# Side-chain choices for a nanobody against a PTS EIIA domain

The starting design is a 116-residue nanobody (VHH), modelled against a PTS EIIA type-2 domain-containing protein from Lacticaseibacillus. Every structure and binding outcome here is a computer prediction, not a measurement.

Target sequence: MFALLKKQVLVNVELKDPSELTAIAKVASFAGEKLDLASQTLRSGFLASEASGARIVSGHIALTHASSPDVKKVEVVIVNFDAAIAWGENAQVDTVVGVIVPESADTDAAMQAVLGKLESWKA

Starting nanobody sequence: EVQLVESGGGQVETGGSLRLSCQASGSISGIKMMAWFRQRPGKEREFVATIISSSGRTTYGSSVKGRFTISRDNAKSTVYLQMNSLKPEDTAVYYCYARRIFLVSWGQGTQVTVSS

Folding the sequences together gives this model.
Amino acid sequence: MFALLKKQVLVNVELKDPSELTAIAKVASFAGEKLDLASQTLRSGFLASEASGARIVSGHIALTHASSPDVKKVEVVIVNFDAAIAWGENAQVDTVVGVIVPESADTDAAMQAVLGKLESWKA
Amino acid sequence: EVQLVESGGGQVETGGSLRLSCQASGSISGIKMMAWFRQRPGKEREFVATIISSSGRTTYGSSVKGRFTISRDNAKSTVYLQMNSLKPEDTAVYYCYARRIFLVSWGQGTQVTVSS
């Protein structure tokens, strides 16, 4: 499980103009490349997720989601940025976790399952 | 585990300089980024500076850019914060921060007091 997850991590990412918007675009692009998905669809999904409220984990991680008809199971991508990024109302994050959810799946359940797995992954 | 120990804090006059040190020990090979944060009185912890372990690339918060410099000595597993042109607004507890992928480690903090 965690060995496969390591392949979906992008570290040391520099954003030219760091912001929530540019970070989301980068996460969507990485996920699109890694999972062979349409990155614009993912970007739109992540933006919609953030419009419903930011989810901050462990004080430095933004957890966001997008639905896709092209995944058969919940997929996760992780991007570490090289600077703090203002996120939502009051947060600063340096890591974004993108959860890509099949259209048939319960998004809240998927998000909770991913959170539990990340908490057990001592990376 | 990673342990971080800061030193170099103290009291200094406006316009003065200080150099903070943070020595990392333990399982340090997995660290991707080291940083300095600070907590000013009555405020939340805020980002000050980062240095990327693999590349040495640095970033700075807007309030300190041009005045503060983060650097490292890999042989000593130590990261420094050179603070110049200090202002009373820089009075804070300064924290060393190390991040792997998710796991973070914080130092205990070192007080910097800038007197007018």
């Amino acid at each position: 499980m965690f060995a496969l997850l390591k392949k979906q991590v992008l570290v040391n990412v520099e954003l030219k103009d760091p912001s929530e918007l540019t970070a989301i675009a980068k996460v969507a692009s990485f996920a699109g490349e890694k999972l062979d998905l349409a990155s614009q669809t993912l970007r739109s999904g992540f933006l919609a997720s953030e419009a419903s409220g930011a989810r901050i984990v462990s004080g430095h991680i933004a957890l966001t989601h997008a639905s896709s008809p092209d995944v058969k199971k919940v997929e996760v991508v992780i991007v570490n940025f090289d600077a703090a990024i203002a996120w939502g109302e009051n947060a600063q994050v340096d890591t974004v976790v993108g959860v890509i959810v099949p259209e048939s799946a319960d998004t809240d359940a998927a998000m909770q399952a991913v959170l539990g797995k990340l908490e057990s992954w001592k990376a | 585990e990673v342990q971080l120990v800061e030193s170099g804090g103290g009291q200094v006059e406006t316009g003065g300089s200080l150099r903070l040190s943070c020595q990392a020990s333990g399982s340090i090979s997995g660290i991707k980024m080291m940083a300095w944060f600070r907590q000013r009185p009555g405020k939340e912890r805020e980002f000050v500076a980062t240095i990327i372990s693999s590349s040495g690339r640095t970033t700075y918060g807007s309030s300190v850019k041009g005045r503060f410099t983060i650097s490292r000595d890999n042989a000593k597993s130590t990261v420094y914060l050179q603070m110049n042109s200090l202002k009373p607004e820089d009075t804070a507890v300064y924290y060393c921060y190390a991040r792997r992928i998710f796991l973070v480690s914080w130092g205990q903090g070192t007080q910097v007091t800038v007197s007018s």

Residues are numbered sequentially along each chain, without an antibody numbering scheme.

The nanobody sits mainly on two of its binding loops. CDR2 faces the target's N12, E14 and D82, which lie in surface loops. CDR3 runs past the target's H60, N80 and D94 and reaches a hydrophobic patch formed by I61, I78, L118 and W121. Each variant makes one replacement in the working design, meaning the best design so far, and is compared with it.

## 1. F102L

Problem: Should F102L, in CDR3, be prioritized when choosing binders to make?

Solution: Yes, predicted binding rises. Leucine keeps phenylalanine's contacts with the target's I61, I78, L118 and W121 and its backbone hydrogen bond to H60, and also touches K122. Although CDR3 loses its backbone bonds to the target's A123, the smaller, flexible side chain may fit the patch more comfortably. F102L enters the working design.

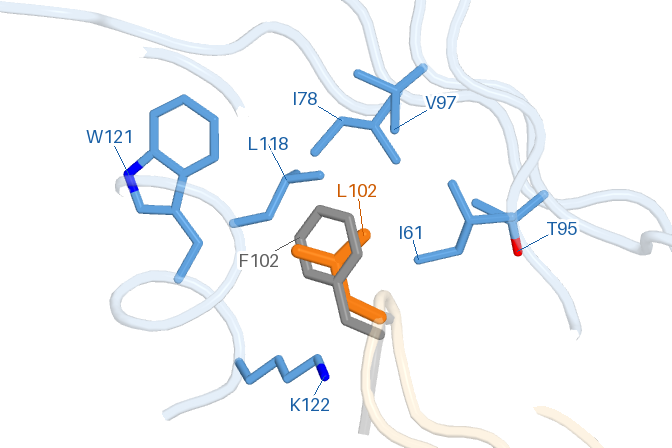
F102L is shown with the old side chain gray, the new one orange, and target residues, including I61, I78, L118 and W121, blue. The close-ups each come from a single predicted structure, whose polar contacts are dashed; some don't hold up in repeat predictions, and the text doesn't count them.

## 2. R57K

Problem: In what direction, if any, would R57K in CDR2 move predicted binding?

Solution: Downward. Arginine forms salt bridges with the target's E14 and D82, lies against E14 and hydrogen-bonds to the backbone of N12. Lysine keeps only the salt bridges. This suggests that, beyond charge, arginine's broad guanidinium group matters. R57 stays.

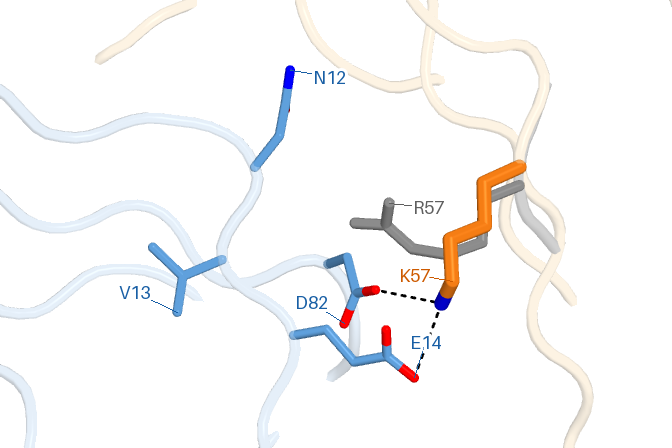
R57K is shown beside the target's N12, E14 and D82.

## 3. R99Y

Problem: Would R99Y, in CDR3, be expected to bind better or worse than the working design?

Solution: Far worse. Arginine rests against the target's H60 and N80, hydrogen-bonds to the backbones of F81 and D94, and forms a salt bridge with D94. The tyrosine variant cannot be placed reliably on the target, probably because a neutral ring cannot reproduce this network. R99 stays.

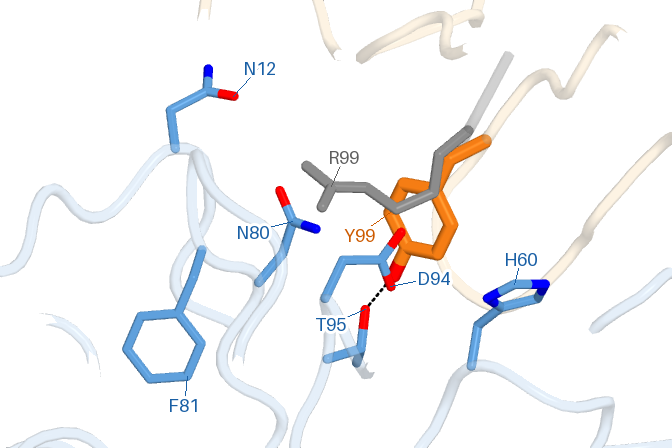
R99Y is shown near the target's H60, N80, F81 and D94.

## 4. L103P

Problem: Does L103P, in CDR3, strengthen the nanobody's modelled hold on the target?

Solution: No, predicted binding gets much weaker. Leucine leans on the target's K122, whereas proline leaves the binding position uncertain. Proline restricts the backbone and has no amide hydrogen, so it may distort the loop that presents the binder's L102. L103 stays.

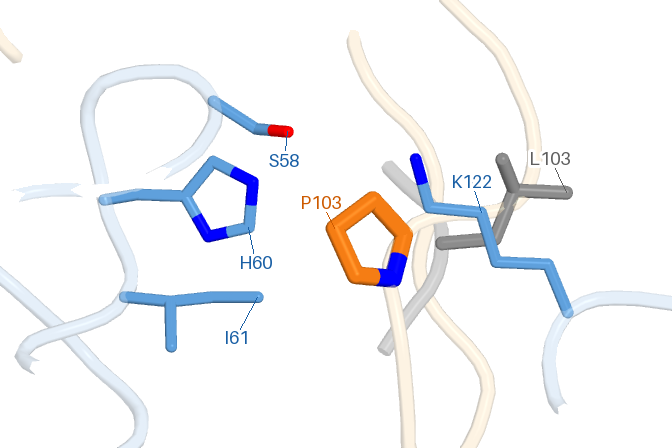
L103P is shown near the target's H60, I61 and K122.

## 5. R57N

Problem: Does R57N, in CDR2, deserve priority?

Solution: No, predicted binding falls sharply. Short, neutral asparagine makes no lasting contact with the target, so arginine's links to N12, E14 and D82 vanish. The binder's M33 also leaves D82, and its T59 loses a hydrogen bond there, suggesting that arginine steadies the surrounding interface. R57 stays.

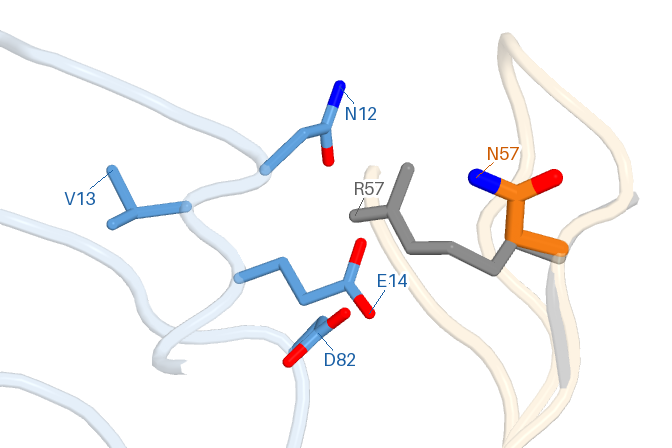
R57N is shown with the target's N12, E14 and D82.

## 6. R99E

Problem: Which way, if any, would R99E in CDR3 shift predicted binding?

Solution: Steeply downward, and no dependable complex emerges. Glutamate puts a negative charge where arginine pairs with the target's D94, probably turning attraction into repulsion. As with tyrosine, the donors for arginine's hydrogen-bond network are missing. R99 stays.

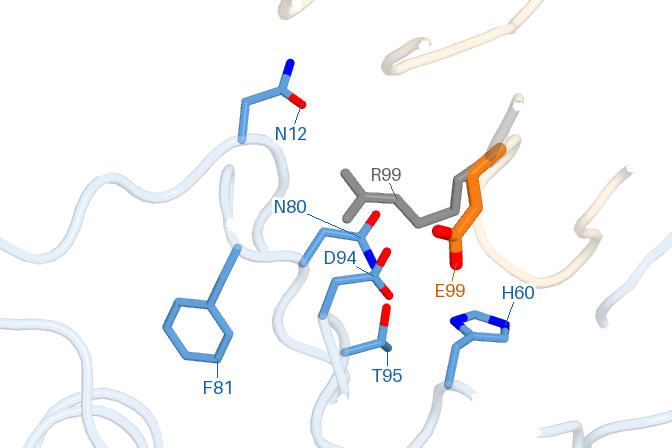
R99E is laid onto the earlier design's pose near the target's H60, N80, F81 and D94.

## 7. R57F

Problem: Is the R57F variant, in CDR2, predicted to bind better or worse than the working design?

Solution: Much worse. Phenylalanine still lies against the target's E14, but offers neither salt bridges nor the hydrogen bond to N12. The binder's M33 and T59 suffer the same losses at D82 as with asparagine. Bulk apparently cannot replace charge here, and R57 stays.

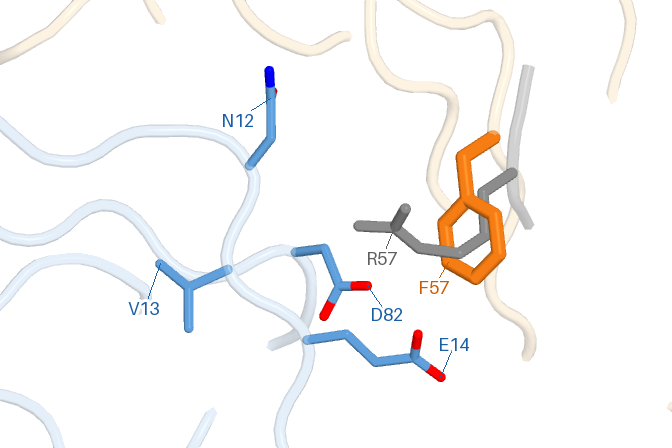
R57F is shown next to the target's N12, E14 and D82.

## 8. T50K

Problem: Does T50K, in CDR2, strengthen predicted binding?

Solution: No, it weakens greatly in the model. Threonine hydrogen-bonds to the backbone of the target's D82, while the lysine variant has no trustworthy placement. A positive charge might seem to suit aspartate, but there is probably too little room for so long a side chain. The variant is set aside.

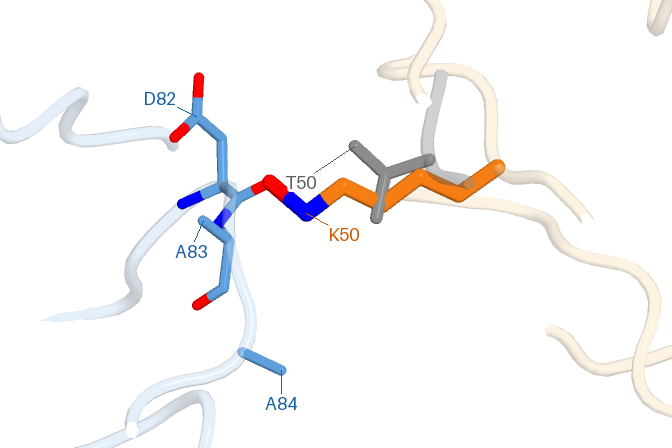
T50K is shown beside the target's D82, A83 and A84.

## 9. R57M

Problem: Should R57M, in CDR2, be prioritized?

Solution: No, expected binding drops a long way. Methionine is long and flexible like arginine, but only grazes the target's E14, and the binder's M33 and T59 again lose contacts with D82. Every neutral replacement so far fares worse than lysine, pointing to positive charge as the first requirement. R57 stays.

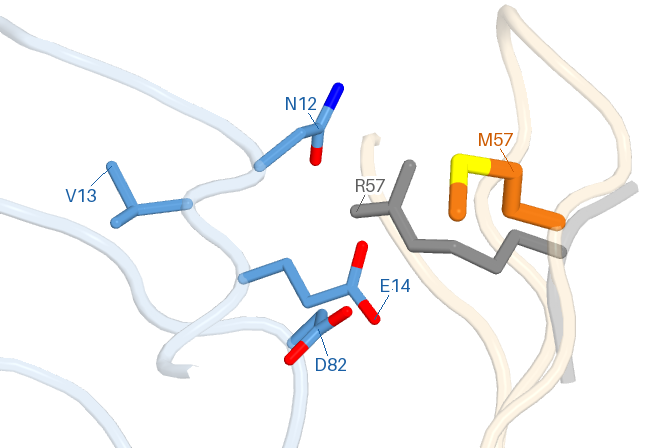
R57M is shown near the target's N12, E14 and D82.

## 10. L102N

Problem: In what direction, if any, would L102N in CDR3 move predicted binding?

Solution: Far downward, with the nanobody's position left unresolved. Asparagine is close to leucine in size, but its amide would face the target's I61, I78, L118 and W121. Burying a polar group without hydrogen-bond partners is a likely cost. L102 stays.

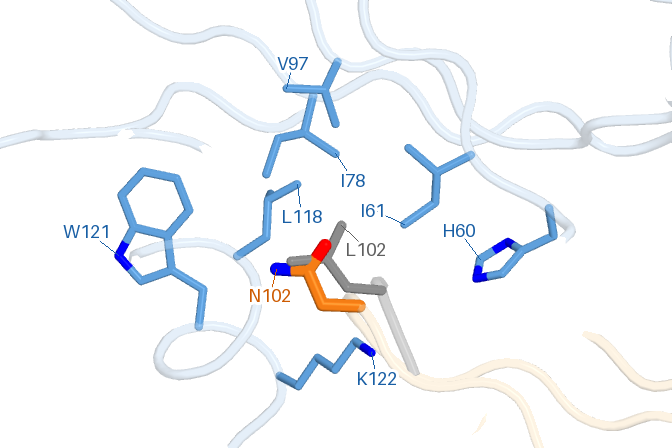
L102N is laid onto the earlier design's pose among the target's I61, I78, L118 and W121.

## 11. T50A

Problem: Would T50A, in CDR2, be expected to bind better or worse than the working design?

Solution: Better. Alanine gives up threonine's hydrogen bond to the target's D82 backbone and only brushes that residue. The binder's T59, however, gains a hydrogen bond to D82 and contact with A83. Taken with the lysine result, this suggests that a small side chain lets the surfaces settle together. T50A is carried forward.

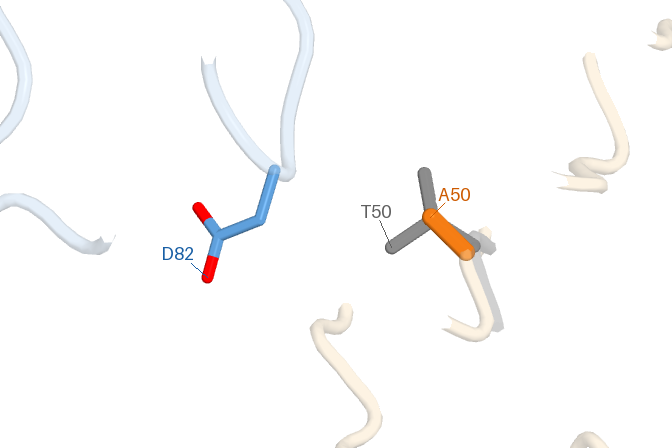
T50A is shown with the target's D82.

## 12. S55D

Problem: Does S55D, in CDR2, strengthen the modelled hold on the target?

Solution: Yes, predicted binding strengthens, although neither serine nor aspartate keeps in contact with the target. The backbone of the binder's K32 gains a hydrogen bond to the target's N12, while R57 loses its salt bridge to E14 and T59 loses its recent gains. These contacts do not clearly explain the improvement. S55D joins the working design.

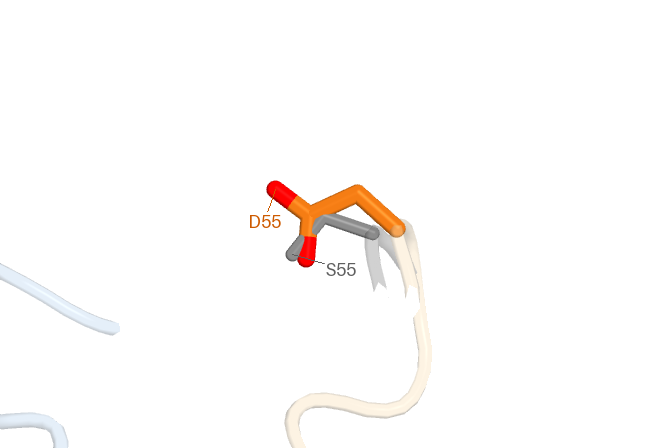
S55D is shown with no target residue close enough to be drawn.

## 13. M33K

Problem: Is M33K, in CDR1, worth prioritizing?

Solution: No, predicted binding falls heavily. Lysine keeps methionine's contact with the target's D82, adding a hydrogen bond to its backbone and a salt bridge to D94, and the binder's R57 regains its bridge to E14. But K32 loses its bond to the target's N12, and framework residues F37 and F47 lose contact with A84 and A83, respectively. Accommodating the charge may disturb the wider fit. M33 stays.

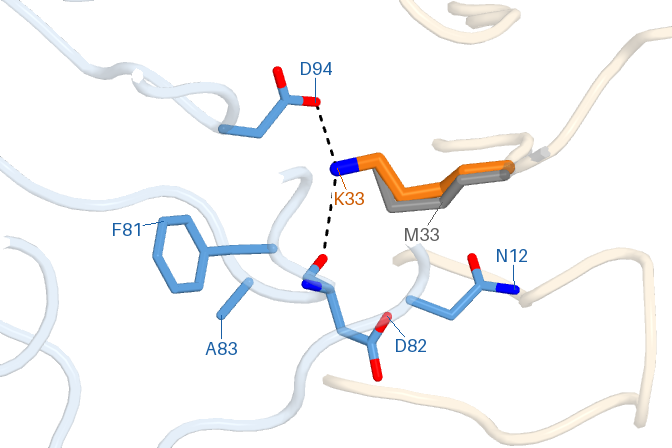
M33K is shown near the target's N12, D82, A83 and D94.

## 14. L102H

Problem: Where, if anywhere, would L102H in CDR3 take predicted binding?

Solution: Sharply downward, without a credible bound arrangement. Leucine nestles against the target's I78, L118 and W121. Phenylalanine also fits there in the starting design, so histidine's polarity is a likelier problem than its ring, consistent with asparagine. L102 stays.

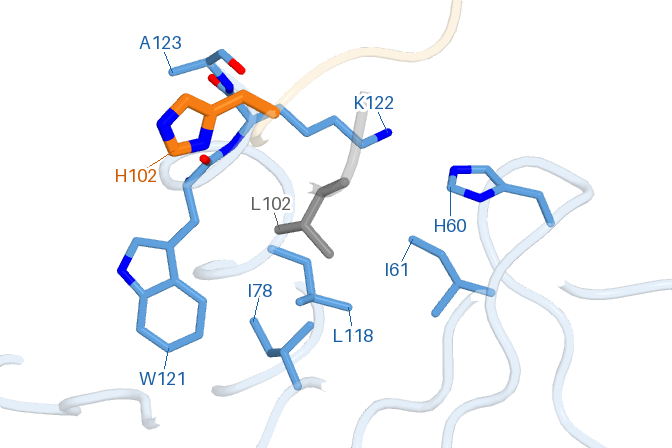
L102H is laid onto the earlier design's pose by the target's I78, L118 and W121.

## 15. V104I

Problem: Is V104I, in CDR3, predicted to bind better or worse than the working design?

Solution: Neither; it is about the same. Valine and isoleucine, both branched and hydrophobic, each rest against the target's H60. The extra carbon finds no new partner, and V104 stays.

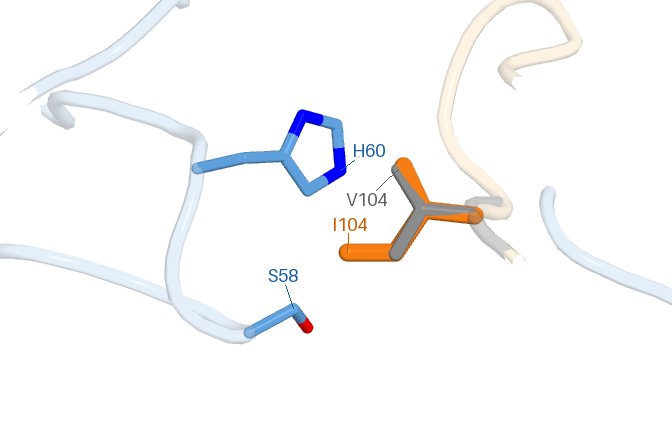
V104I is shown beside the target's S58 and H60.

## 16. T59D

Problem: Does T59D, in CDR2, tighten predicted binding?

Solution: No, it is predicted to be much weaker, and the complex is poorly defined. Threonine sits against the target's D82 and hydrogen-bonds to its backbone. Aspartate lacks the hydroxyl and probably repels D82. T59 stays.

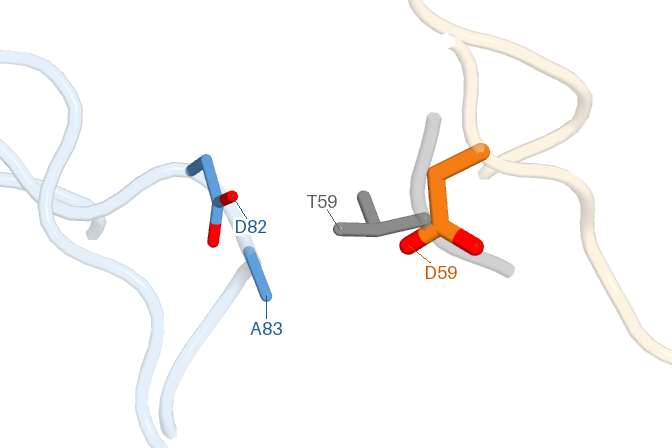
T59D is shown next to the target's D82 and A83.

## 17. T59Y

Problem: Should T59Y, in CDR2, be given priority?

Solution: No, predicted binding falls steeply, again without a reliable placement. Tyrosine has a hydroxyl, but at the far end of a large ring, probably out of position for threonine's bond to the target's D82 backbone. This spot seems to need a compact, neutral donor. T59 stays.

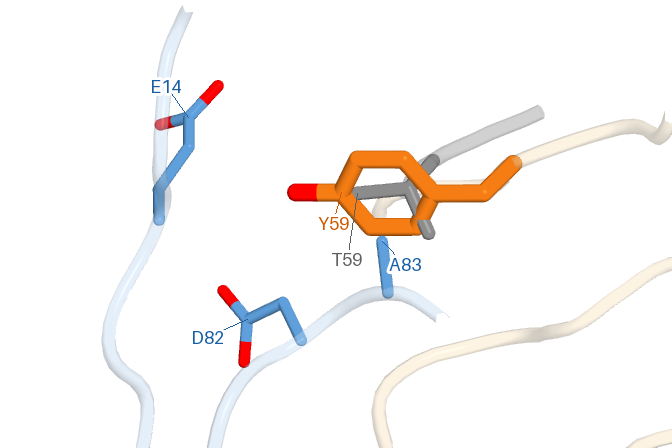
T59Y is shown near the target's E14, D82 and A83.

## 18. M33R

Problem: In what direction, if any, would M33R in CDR1 move predicted binding?

Solution: Strongly downward. Methionine lies against the target's D82, whereas arginine leaves the model unsure where the nanobody sits. Together with lysine, this suggests that a long, charged side chain fits poorly here despite the nearby acids. M33 stays.

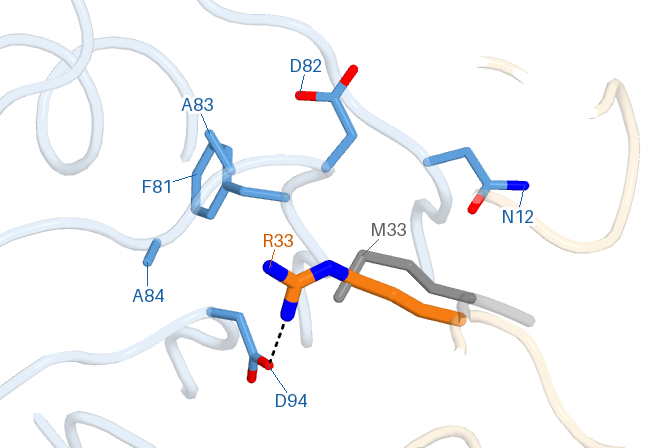
M33R is shown among the target's N12, D82, A83 and D94.

## 19. R100K

Problem: Would R100K, in CDR3, be expected to bind better or worse than the working design?

Solution: About the same. Arginine touches the target's A123, while lysine only skims N80, and the binder's R57 recovers its salt bridge to E14. Arginine's particular shape seems to matter little here, and R100 stays.

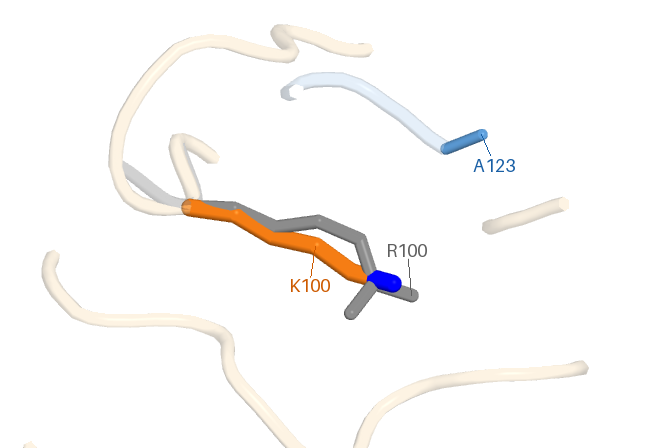
R100K is shown with the target's A123.

## The resulting design

The best design overall carries F102L, T50A and S55D. It is predicted to bind far better than the starting design, and its interface is modelled with confidence.

Final nanobody sequence: EVQLVESGGGQVETGGSLRLSCQASGSISGIKMMAWFRQRPGKEREFVAAIISSDGRTTYGSSVKGRFTISRDNAKSTVYLQMNSLKPEDTAVYYCYARRILLVSWGQGTQVTVSS

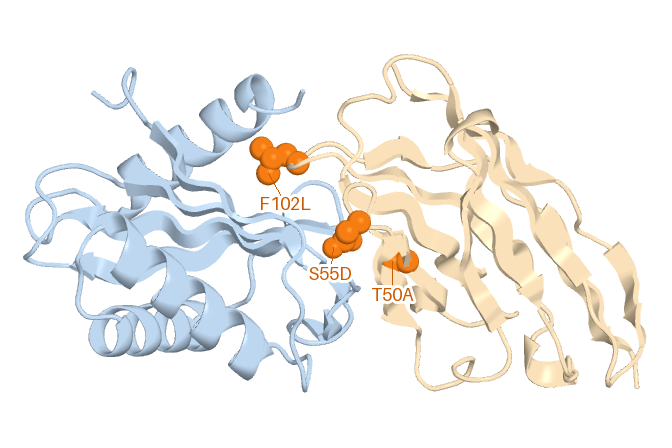
The whole final complex is shown with the target pale blue, the binder pale orange, and side chains that differ from the start as orange spheres.

## What this target wants from a binder

The predictions favor a hydrophobic anchor alongside well-placed positive charges. Binder position 102 supplies the anchor against the target's I78, L118 and W121, with leucine preferred over phenylalanine. Arginine is favored at binder position 57, reaching the target's D82 and N12 backbone, and at 99, reaching D94 and the F81 backbone.

Around the target's D82, the favored binder side chains are neutral: methionine at 33, small alanine at 50 and threonine at 59. Aspartate at 55 helps in the model, for unclear reasons. Positions 100 and 104 tolerate the conservative replacements tried.

The predictions argue against polar side chains at binder position 102, proline at 103, loss of arginine at 57 or 99, and an acid or a large ring at 59. They also disfavor lysine at 33 or 50 and arginine at 33: an acidic neighbor on the target is not reason enough to add a positive charge.